User: A tyrosine on one of the target's helices marks the site where this 65-residue minibinder sits. The target is a mycothiol-dependent maleylpyruvate isomerase metal-binding domain-containing protein from Chloroflexota.

Target sequence: MDRSFVDRNRLSTERIRRLAARLSDGEMQTPVGEHWTVAIVFAHLAFWDRRVMYVLDMTEQDGKLFIPEIDIFVNDLSLPLWAAIPPRAAARIAIETAETLDRRLEAFPPALLEEIHAYNKRWVDRSLHRGEHLDEADAALAR

Starting binder: MLTSEEKEKLAKELMIKLFKYFNDNGKKVSESDFFKIAKKNGGDNFTPKELEKIRKQFLAELYYQ

Here is the predicted structure of the unmutated complex.
Amino acid sequence: MDRSFVDRNRLSTERIRRLAARLSDGEMQTPVGEHWTVAIVFAHLAFWDRRVMYVLDMTEQDGKLFIPEIDIFVNDLSLPLWAAIPPRAAARIAIETAETLDRRLEAFPPALLEEIHAYNKRWVDRSLHRGEHLDEADAALAR
Amino acid sequence: MLTSEEKEKLAKELMIKLFKYFNDNGKKVSESDFFKIAKKNGGDNFTPKELEKIRKQFLAELYYQ
């Protein structure tokens, strides 16, 4: 399969890293939309990258695509937990999780990775999710 | 007369078709478009309640991440 996702994932991880490095503690509290802050964006990115790592773990264990169920309320349910994480810790966890996931995807068994990609390309090309939220954070910071 | 296992396989195949269609278009999913694509891809094998559960799973995977 096409491997251009490798560079897109790495660039999106670098976007997280650069954003975290340039923000003041005050800017980490910038509102993003109605209910989030930039700090919460970091926690959110970490959460969903970690969910994909769980898909990889279970898919490798089972030898076939594992599809976890998802509740449409999960972000609302998780918001108070994400808000409780200190902003610099949220940023650090987001960066570390993204770096680990990028390496896991790059090294994942090709046949299993193709099954994951055929089901949902956003589990392989993480720049799609990361970019959407980083764009929202950038827009909020530019106001 | 589909078994539970056959319905699970069909649901997985439907989800793959939905992701391909909507991710390739990069746009918001309308309710009518979802049911149109589902009907073309075996959606009639599901009760309306089952199909709504599939739609909620699909939207959560597409938008709520």
């Amino acid at each position: 399969m096409d491997r251009s996702f490798v560079d897109r994932n790495r660039l999106s991880t670098e976007r997280i890293r650069r954003l975290a490095a340039r923000l003041s503690d005050g800017e980490m509290q910038t509102p993003v939309g109605e209910h989030w802050t930039v700090a919460i964006v970091f926690a959110h990115l970490a959460f969903w990258d970690r969910r994909v790592m769980y898909v990889l773990d279970m898919t490798e264990q089972d030898g076939k695509l594992f599809i976890p169920e998802i509740d449409i309320f999960v972000n609302d349910l998780s918001l108070p937990l994400w808000a409780a994480i200190p902003p610099r810790a949220a940023a650090r966890i987001a960066i570390e999780t993204a770096e680990t996931l990028d390496r896991r995807l790059e090294a994942f068994p090709p046949a299993l990775l193709e099954e994951i990609h055929a089901y949902n390309k956003r589990w392989v090309d993480r720049s799609l999710h990361r970019g959407e939220h980083l764009d929202e954070a950038d827009a909020a910071l530019a106001r | 007369m589909l078994t539970s296992e056959e319905k699970e396989k069909l649901a997985k195949e439907l989800m793959i078709k939905l992701f391909k269609y909507f991710n390739d278009n990069g746009k918001k999913v309308s309710e009518s478009d979802f049911f149109k694509i589902a009907k073309k891809n075996g959606g009639d094998n599901f009760t309306p309640k089952e199909l709504e559960k599939i739609r909620k799973q699909f939207l959560a995977e597409l938008y709520y991440q």

How do the two fit together?

Model: All the structures and outcomes here are computed by a structural model, so they are plausible predictions that no measurement has checked. On the binder's first helix, Lys12, Met15, Ile16 and Phe19 gather around that tyrosine, target Tyr119. The third helix runs along a target loop, with binder Ala60 against target Ile70 and Ile72, and binder Glu61 paired with target Arg51. Each candidate is compared with its parent, the best design so far.

User: What does E61Y do?

Model: The modelled interface deteriorates. In the parent, binder Glu61 forms a salt bridge with target Arg51, rests against Ile70 and Trp123, and hydrogen-bonds to that tryptophan. With tyrosine, the binder has no reliable predicted placement, so its new contacts are unknown. Losing the negative charge opposite the arginine is a likely cause.

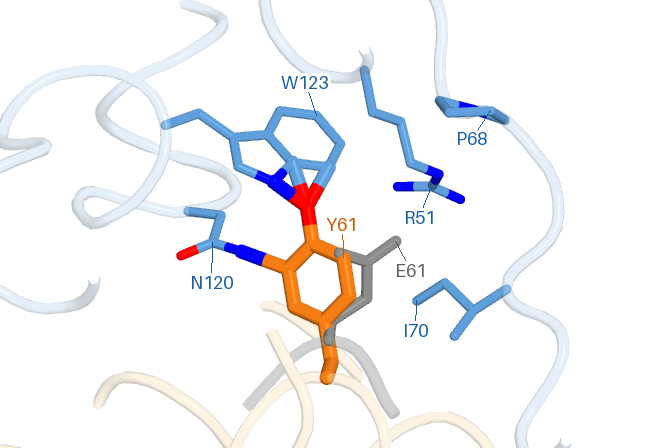
Close-up of E61Y, with the old side chain in gray, the new one in orange, and target Arg51, Pro68, Ile70, Asn120 and Trp123 in blue. These views use one predicted model apiece and draw its polar contacts as dashes; a bond that most other predictions lack is treated as absent in the text.

User: And E61W?

Model: Again the modelled interface deteriorates, and the pose is uncertain. Tryptophan offers a broad surface that could in principle lie against target Ile70 or Trp123, but it needs much more room than glutamate and cannot form a salt bridge with Arg51.

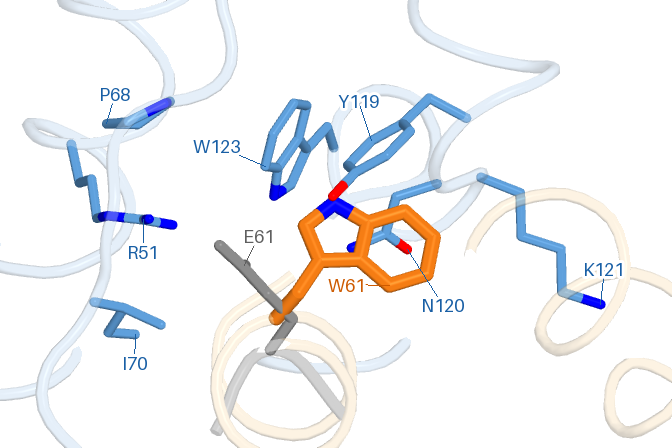
E61W laid onto the parent's pose, with target residues including Arg51, Ile70 and Trp123.

User: What about I16W, on the first helix?

Model: This substitution makes the modelled interface deteriorate. Binder Ile16 nestles against target Ala118 and Tyr119, whereas the candidate cannot be placed with confidence. Both side chains are hydrophobic, so the trouble probably lies in the size and shape of the rigid double ring.

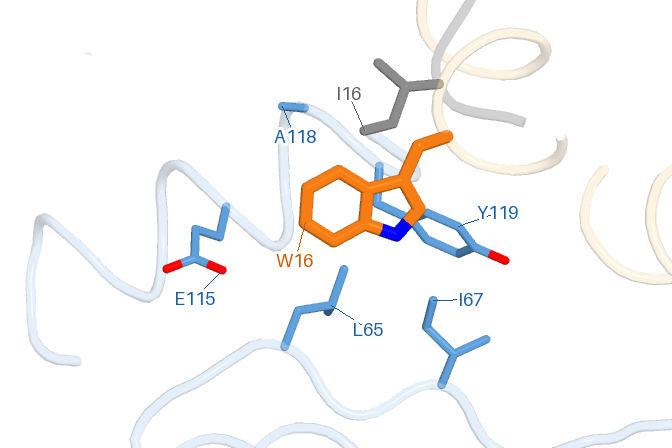
I16W near target Leu65, Ile67, Glu115, Ala118 and Tyr119.

User: How does E61L fare?

Model: The modelled interface deteriorates, leaving no dependable pose. Leucine is much closer to glutamate in size than the aromatics are, so bulk alone is an unlikely explanation. All three replacements remove the carboxylate that pairs with target Arg51, which suggests that the charge matters.

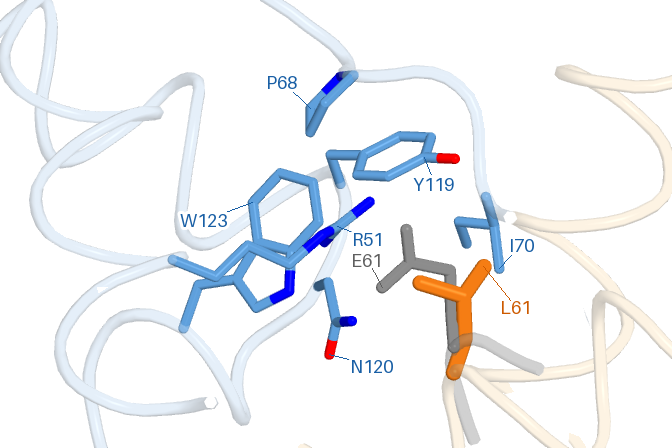
E61L with nearby target residues, among them Arg51, Ile70 and Trp123.

User: What happens with F19G?

Model: The modelled interface holds about level, and the parent stays. Binder Phe19 lies against target Tyr119 and Asn120, while glycine only grazes Ala118 and Tyr119. Binder Ile16 also loses contact with Tyr119, and Glu61 loses its hydrogen bond to target Trp123. Meanwhile, binder Asn23 gains contact with target Asn120 and hydrogen bonds to the backbone of His117 and Lys121. Those gains may offset the missing ring.

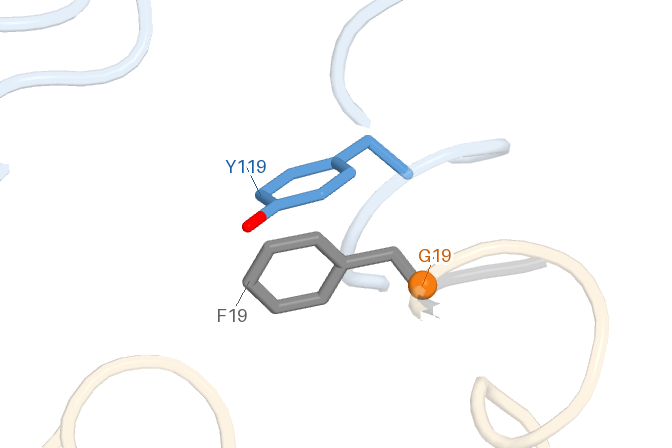
F19G beside target Tyr119, with the old binder laid onto the new pose.

User: And M15V?

Model: There is little change in the modelled interface. Valine is shorter and branched, but it touches target Tyr119 as methionine does, so a compact hydrophobic group seems sufficient. Farther away, binder Tyr64 gains contact with target Val74 and hydrogen bonds to the backbone of Ile72 and Val74, without a net benefit. Met15 is retained.

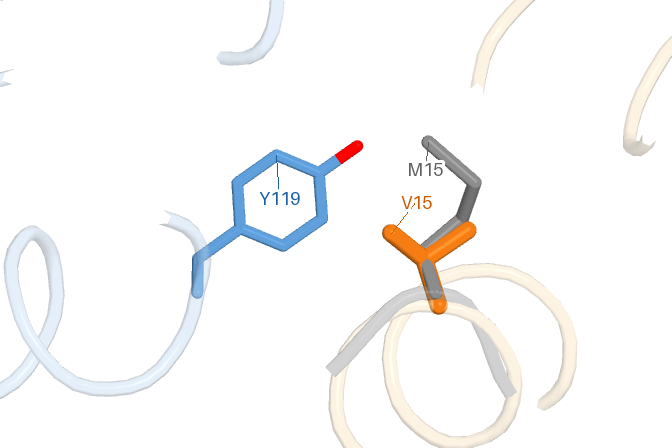
M15V next to target Tyr119.

User: What does Y64R do in the binder's tail?

Model: It leaves the modelled interface much as it was. Binder Tyr64 leans on target Ile72 and uses its backbone to hydrogen-bond to Asn75. Arginine merely brushes target Trp48 and Asn75, while binder Gln57 picks up contact with target Glu69. The ring appears dispensable in this parent, but the substitution is not carried forward.

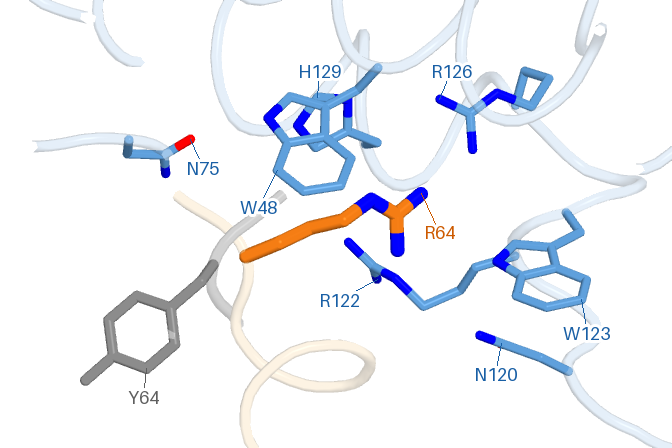
Y64R among target residues including Trp48, Asn75, Trp123 and His129.

User: How about A60R?

Model: With this candidate the modelled interface deteriorates. The methyl group of binder Ala60 fits against target Ile70 and Ile72, and arginine yields no trustworthy pose. A long, charged side chain is probably hard to accommodate where the helix comes so close to the target's loop.

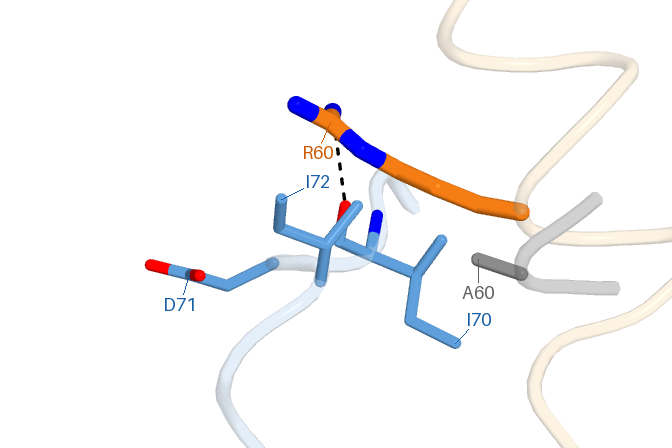
A60R opposite target Ile70, Asp71 and Ile72.

User: What comes of L62V?

Model: The modelled interface improves greatly, and this candidate becomes the parent. Binder Leu62, on the third helix, only skims target Arg122, and valine has no lasting contact with the target. Binder Ala60 gains contact with target Asp71, while Glu61 loses both its packing and its hydrogen bond with target Trp123. These contacts do not explain so large a gain. The shorter side chain might let the helix settle differently, but that is conjecture.

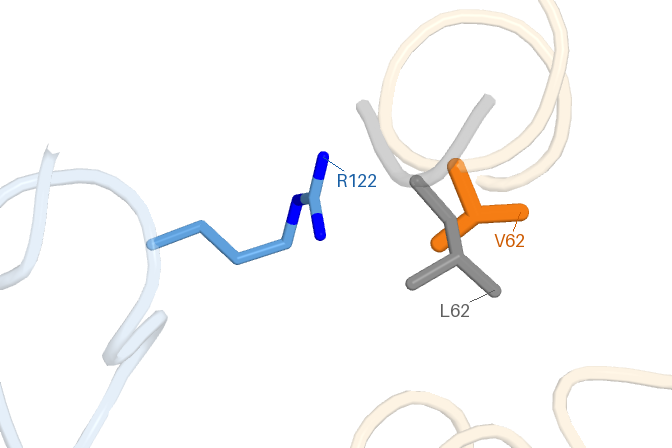
L62V shown with target Arg122.

User: On that parent, what does F19K do?

Model: The modelled interface deteriorates sharply. The parent holds Phe19 against target Tyr119 and Asn120, but the lysine candidate has no convincing placement. Since glycine is tolerated in the starting design, losing the ring may not be the whole reason. A positive charge may be costly at this spot, or the new parent may rely more on the ring.

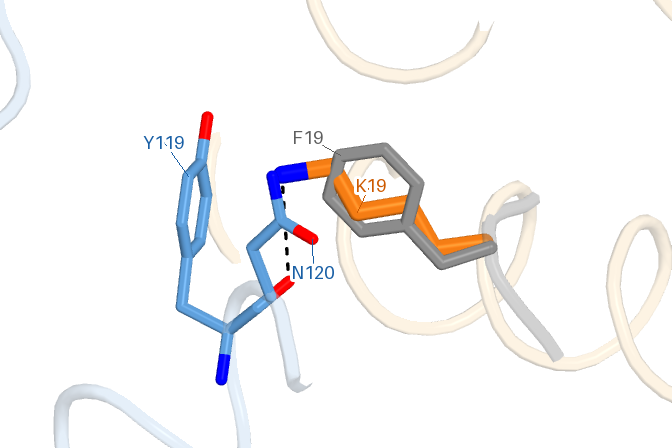
F19K alongside target Tyr119 and Asn120.

User: And N23E?

Model: Here the modelled interface improves. In the parent, Asn23 on the binder's first helix hardly reaches target Lys121. Glutamate lies against that lysine and forms a salt bridge with it. Its extra methylene gives more reach and its charge complements the lysine's, which plausibly accounts for the gain. The parent now carries L62V+N23E.

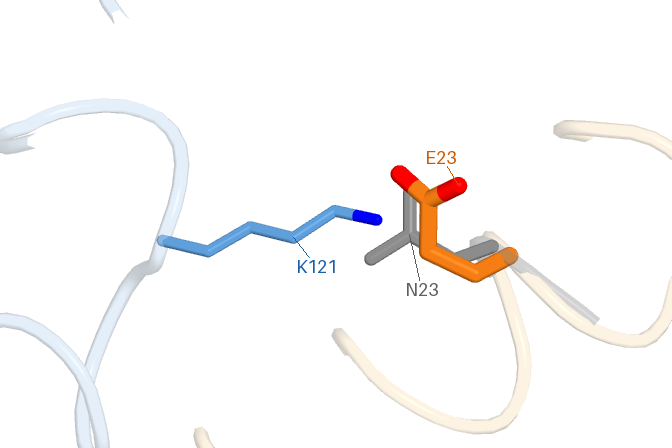
N23E shown with target Lys121.

User: What is the effect of A60M?

Model: The modelled interface deteriorates markedly. Binder Ala60 touches target Ile70, Asp71 and Ile72. Methionine keeps both isoleucines and reaches Trp48, but gives up Asp71. Binder Glu61 regains its packing and hydrogen bond with target Trp123 and also bonds to Asn120, while binder Gln57 loses contact with target Glu69. Added contacts are evidently no guarantee of a better fit. Taken with arginine, this suggests that long side chains at position 60 disturb how the helix meets the loop, whether charged or not.

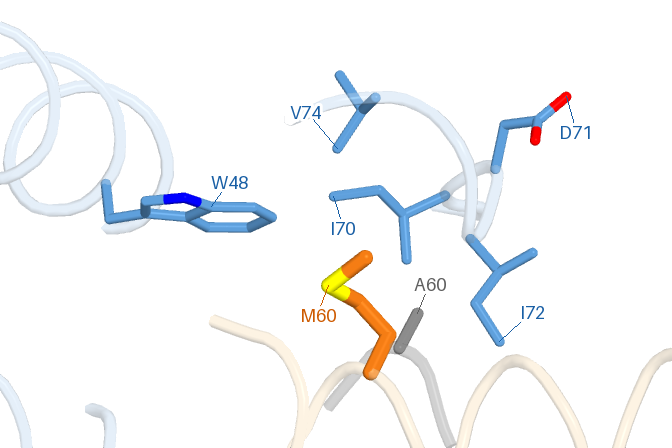
A60M with target Trp48, Ile70, Asp71, Ile72 and Val74.

User: How does F19L compare with the parent?

Model: Its modelled interface deteriorates. Leucine keeps the contact with target Asn120 but loses Tyr119, and binder Lys56 comes away from target Ile72. In this parent, a flat aromatic ring seems to suit the tyrosine better than a branched chain does. Glycine's neutral result comes from a different background, where binder Asn23 makes new contacts that may compensate.

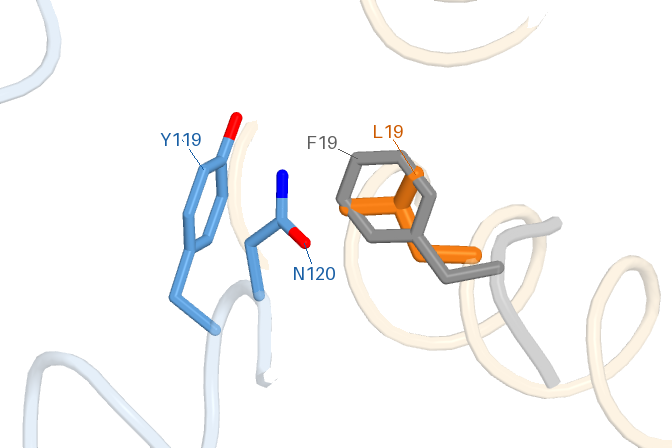
F19L beside target Tyr119 and Asn120.

User: What about E6Q?

Model: The modelled interface is essentially unchanged. Position 6 lies early in the binder's first helix, and neither glutamate nor glutamine keeps any contact with the target. That is presumably why removing this charge matters so little. The parent keeps Glu6.

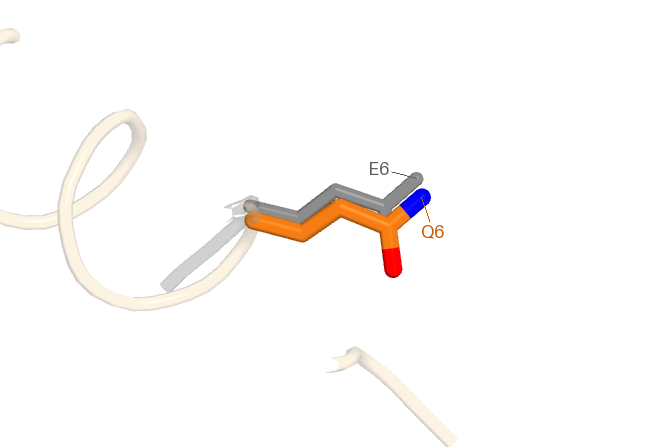
E6Q, with no target residue close enough to be drawn.

User: And M15F?

Model: This substitution makes the modelled interface deteriorate severely. Phenylalanine still meets target Tyr119, as methionine does, but on the third helix binder Lys56 loses target Ile72 and binder Ala60 loses target Asp71. Given that valine is tolerated in the starting design, the stiff, bulky ring may shift the binder enough to loosen distant contacts.

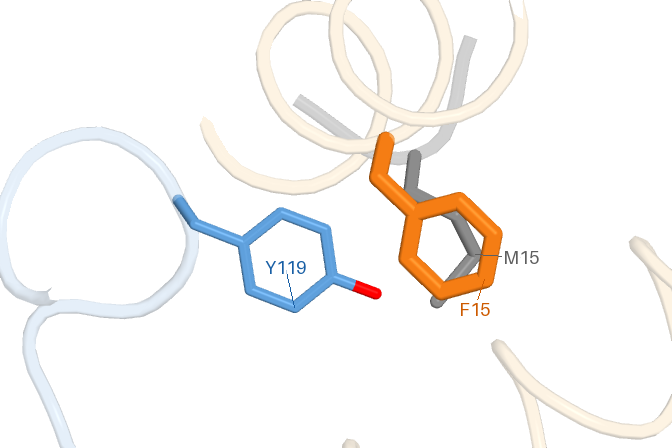
M15F next to target Tyr119.

User: What does Y64D do?

Model: The modelled interface deteriorates by a wide margin. Aspartate preserves the contact with target Ile72 and the backbone hydrogen bond to Asn75, and even adds packing against Asn75, so the contacts do not account for the result. Arginine is tolerated here in the starting design, which hints that a short, negatively charged group is the problem, perhaps because it is costly to shield from water.

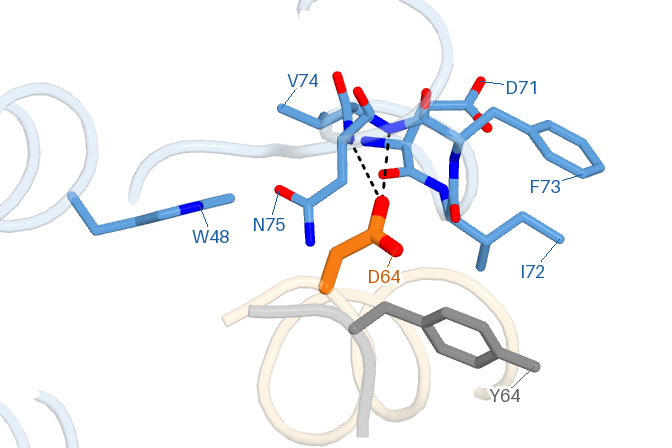
Y64D among target residues including Trp48, Asp71, Ile72 and Asn75.

User: Which design ranks best overall?

Model: The one carrying L62V+N23E. Its modelled interface improves greatly on the starting design's and is predicted with confidence.

Final binder: MLTSEEKEKLAKELMIKLFKYFEDNGKKVSESDFFKIAKKNGGDNFTPKELEKIRKQFLAEVYYQ

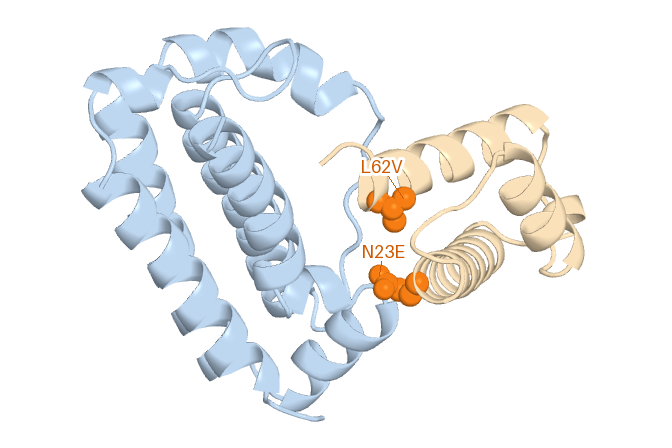
The whole final complex, with the target in pale blue, the binder in pale orange, and the side chains changed by L62V+N23E as orange spheres.

User: So what does this target want from a binder?

Model: The predictions favor two helices, each matched to its own patch. On the first, binder Lys12, Met15, Ile16 and Phe19 surround target Tyr119. Positions 15 and 16 suit moderate hydrophobic side chains, and position 19 does best with phenylalanine once Val62 is present. Glutamate at 23 complements target Lys121.

On the third helix, they favor a small alanine at 60 against target Ile70 and Ile72, glutamate at 61 opposite target Arg51, and valine over leucine at 62, although valine makes no steady contact. Binder Lys53 pairs with target Glu69, Lys56 rests on target Ile72, and Gln57 hydrogen-bonds to the backbone of target Pro68, though no candidate varies these positions. In the tail, binder Tyr64 and Gln65 extend the interface to target Asn75, Trp48 and His133.

The predictions disfavor bulky aromatics at 15 and 16, lysine or leucine at 19, long side chains at 60, hydrophobic or aromatic replacements for the acid at 61, and aspartate at 64.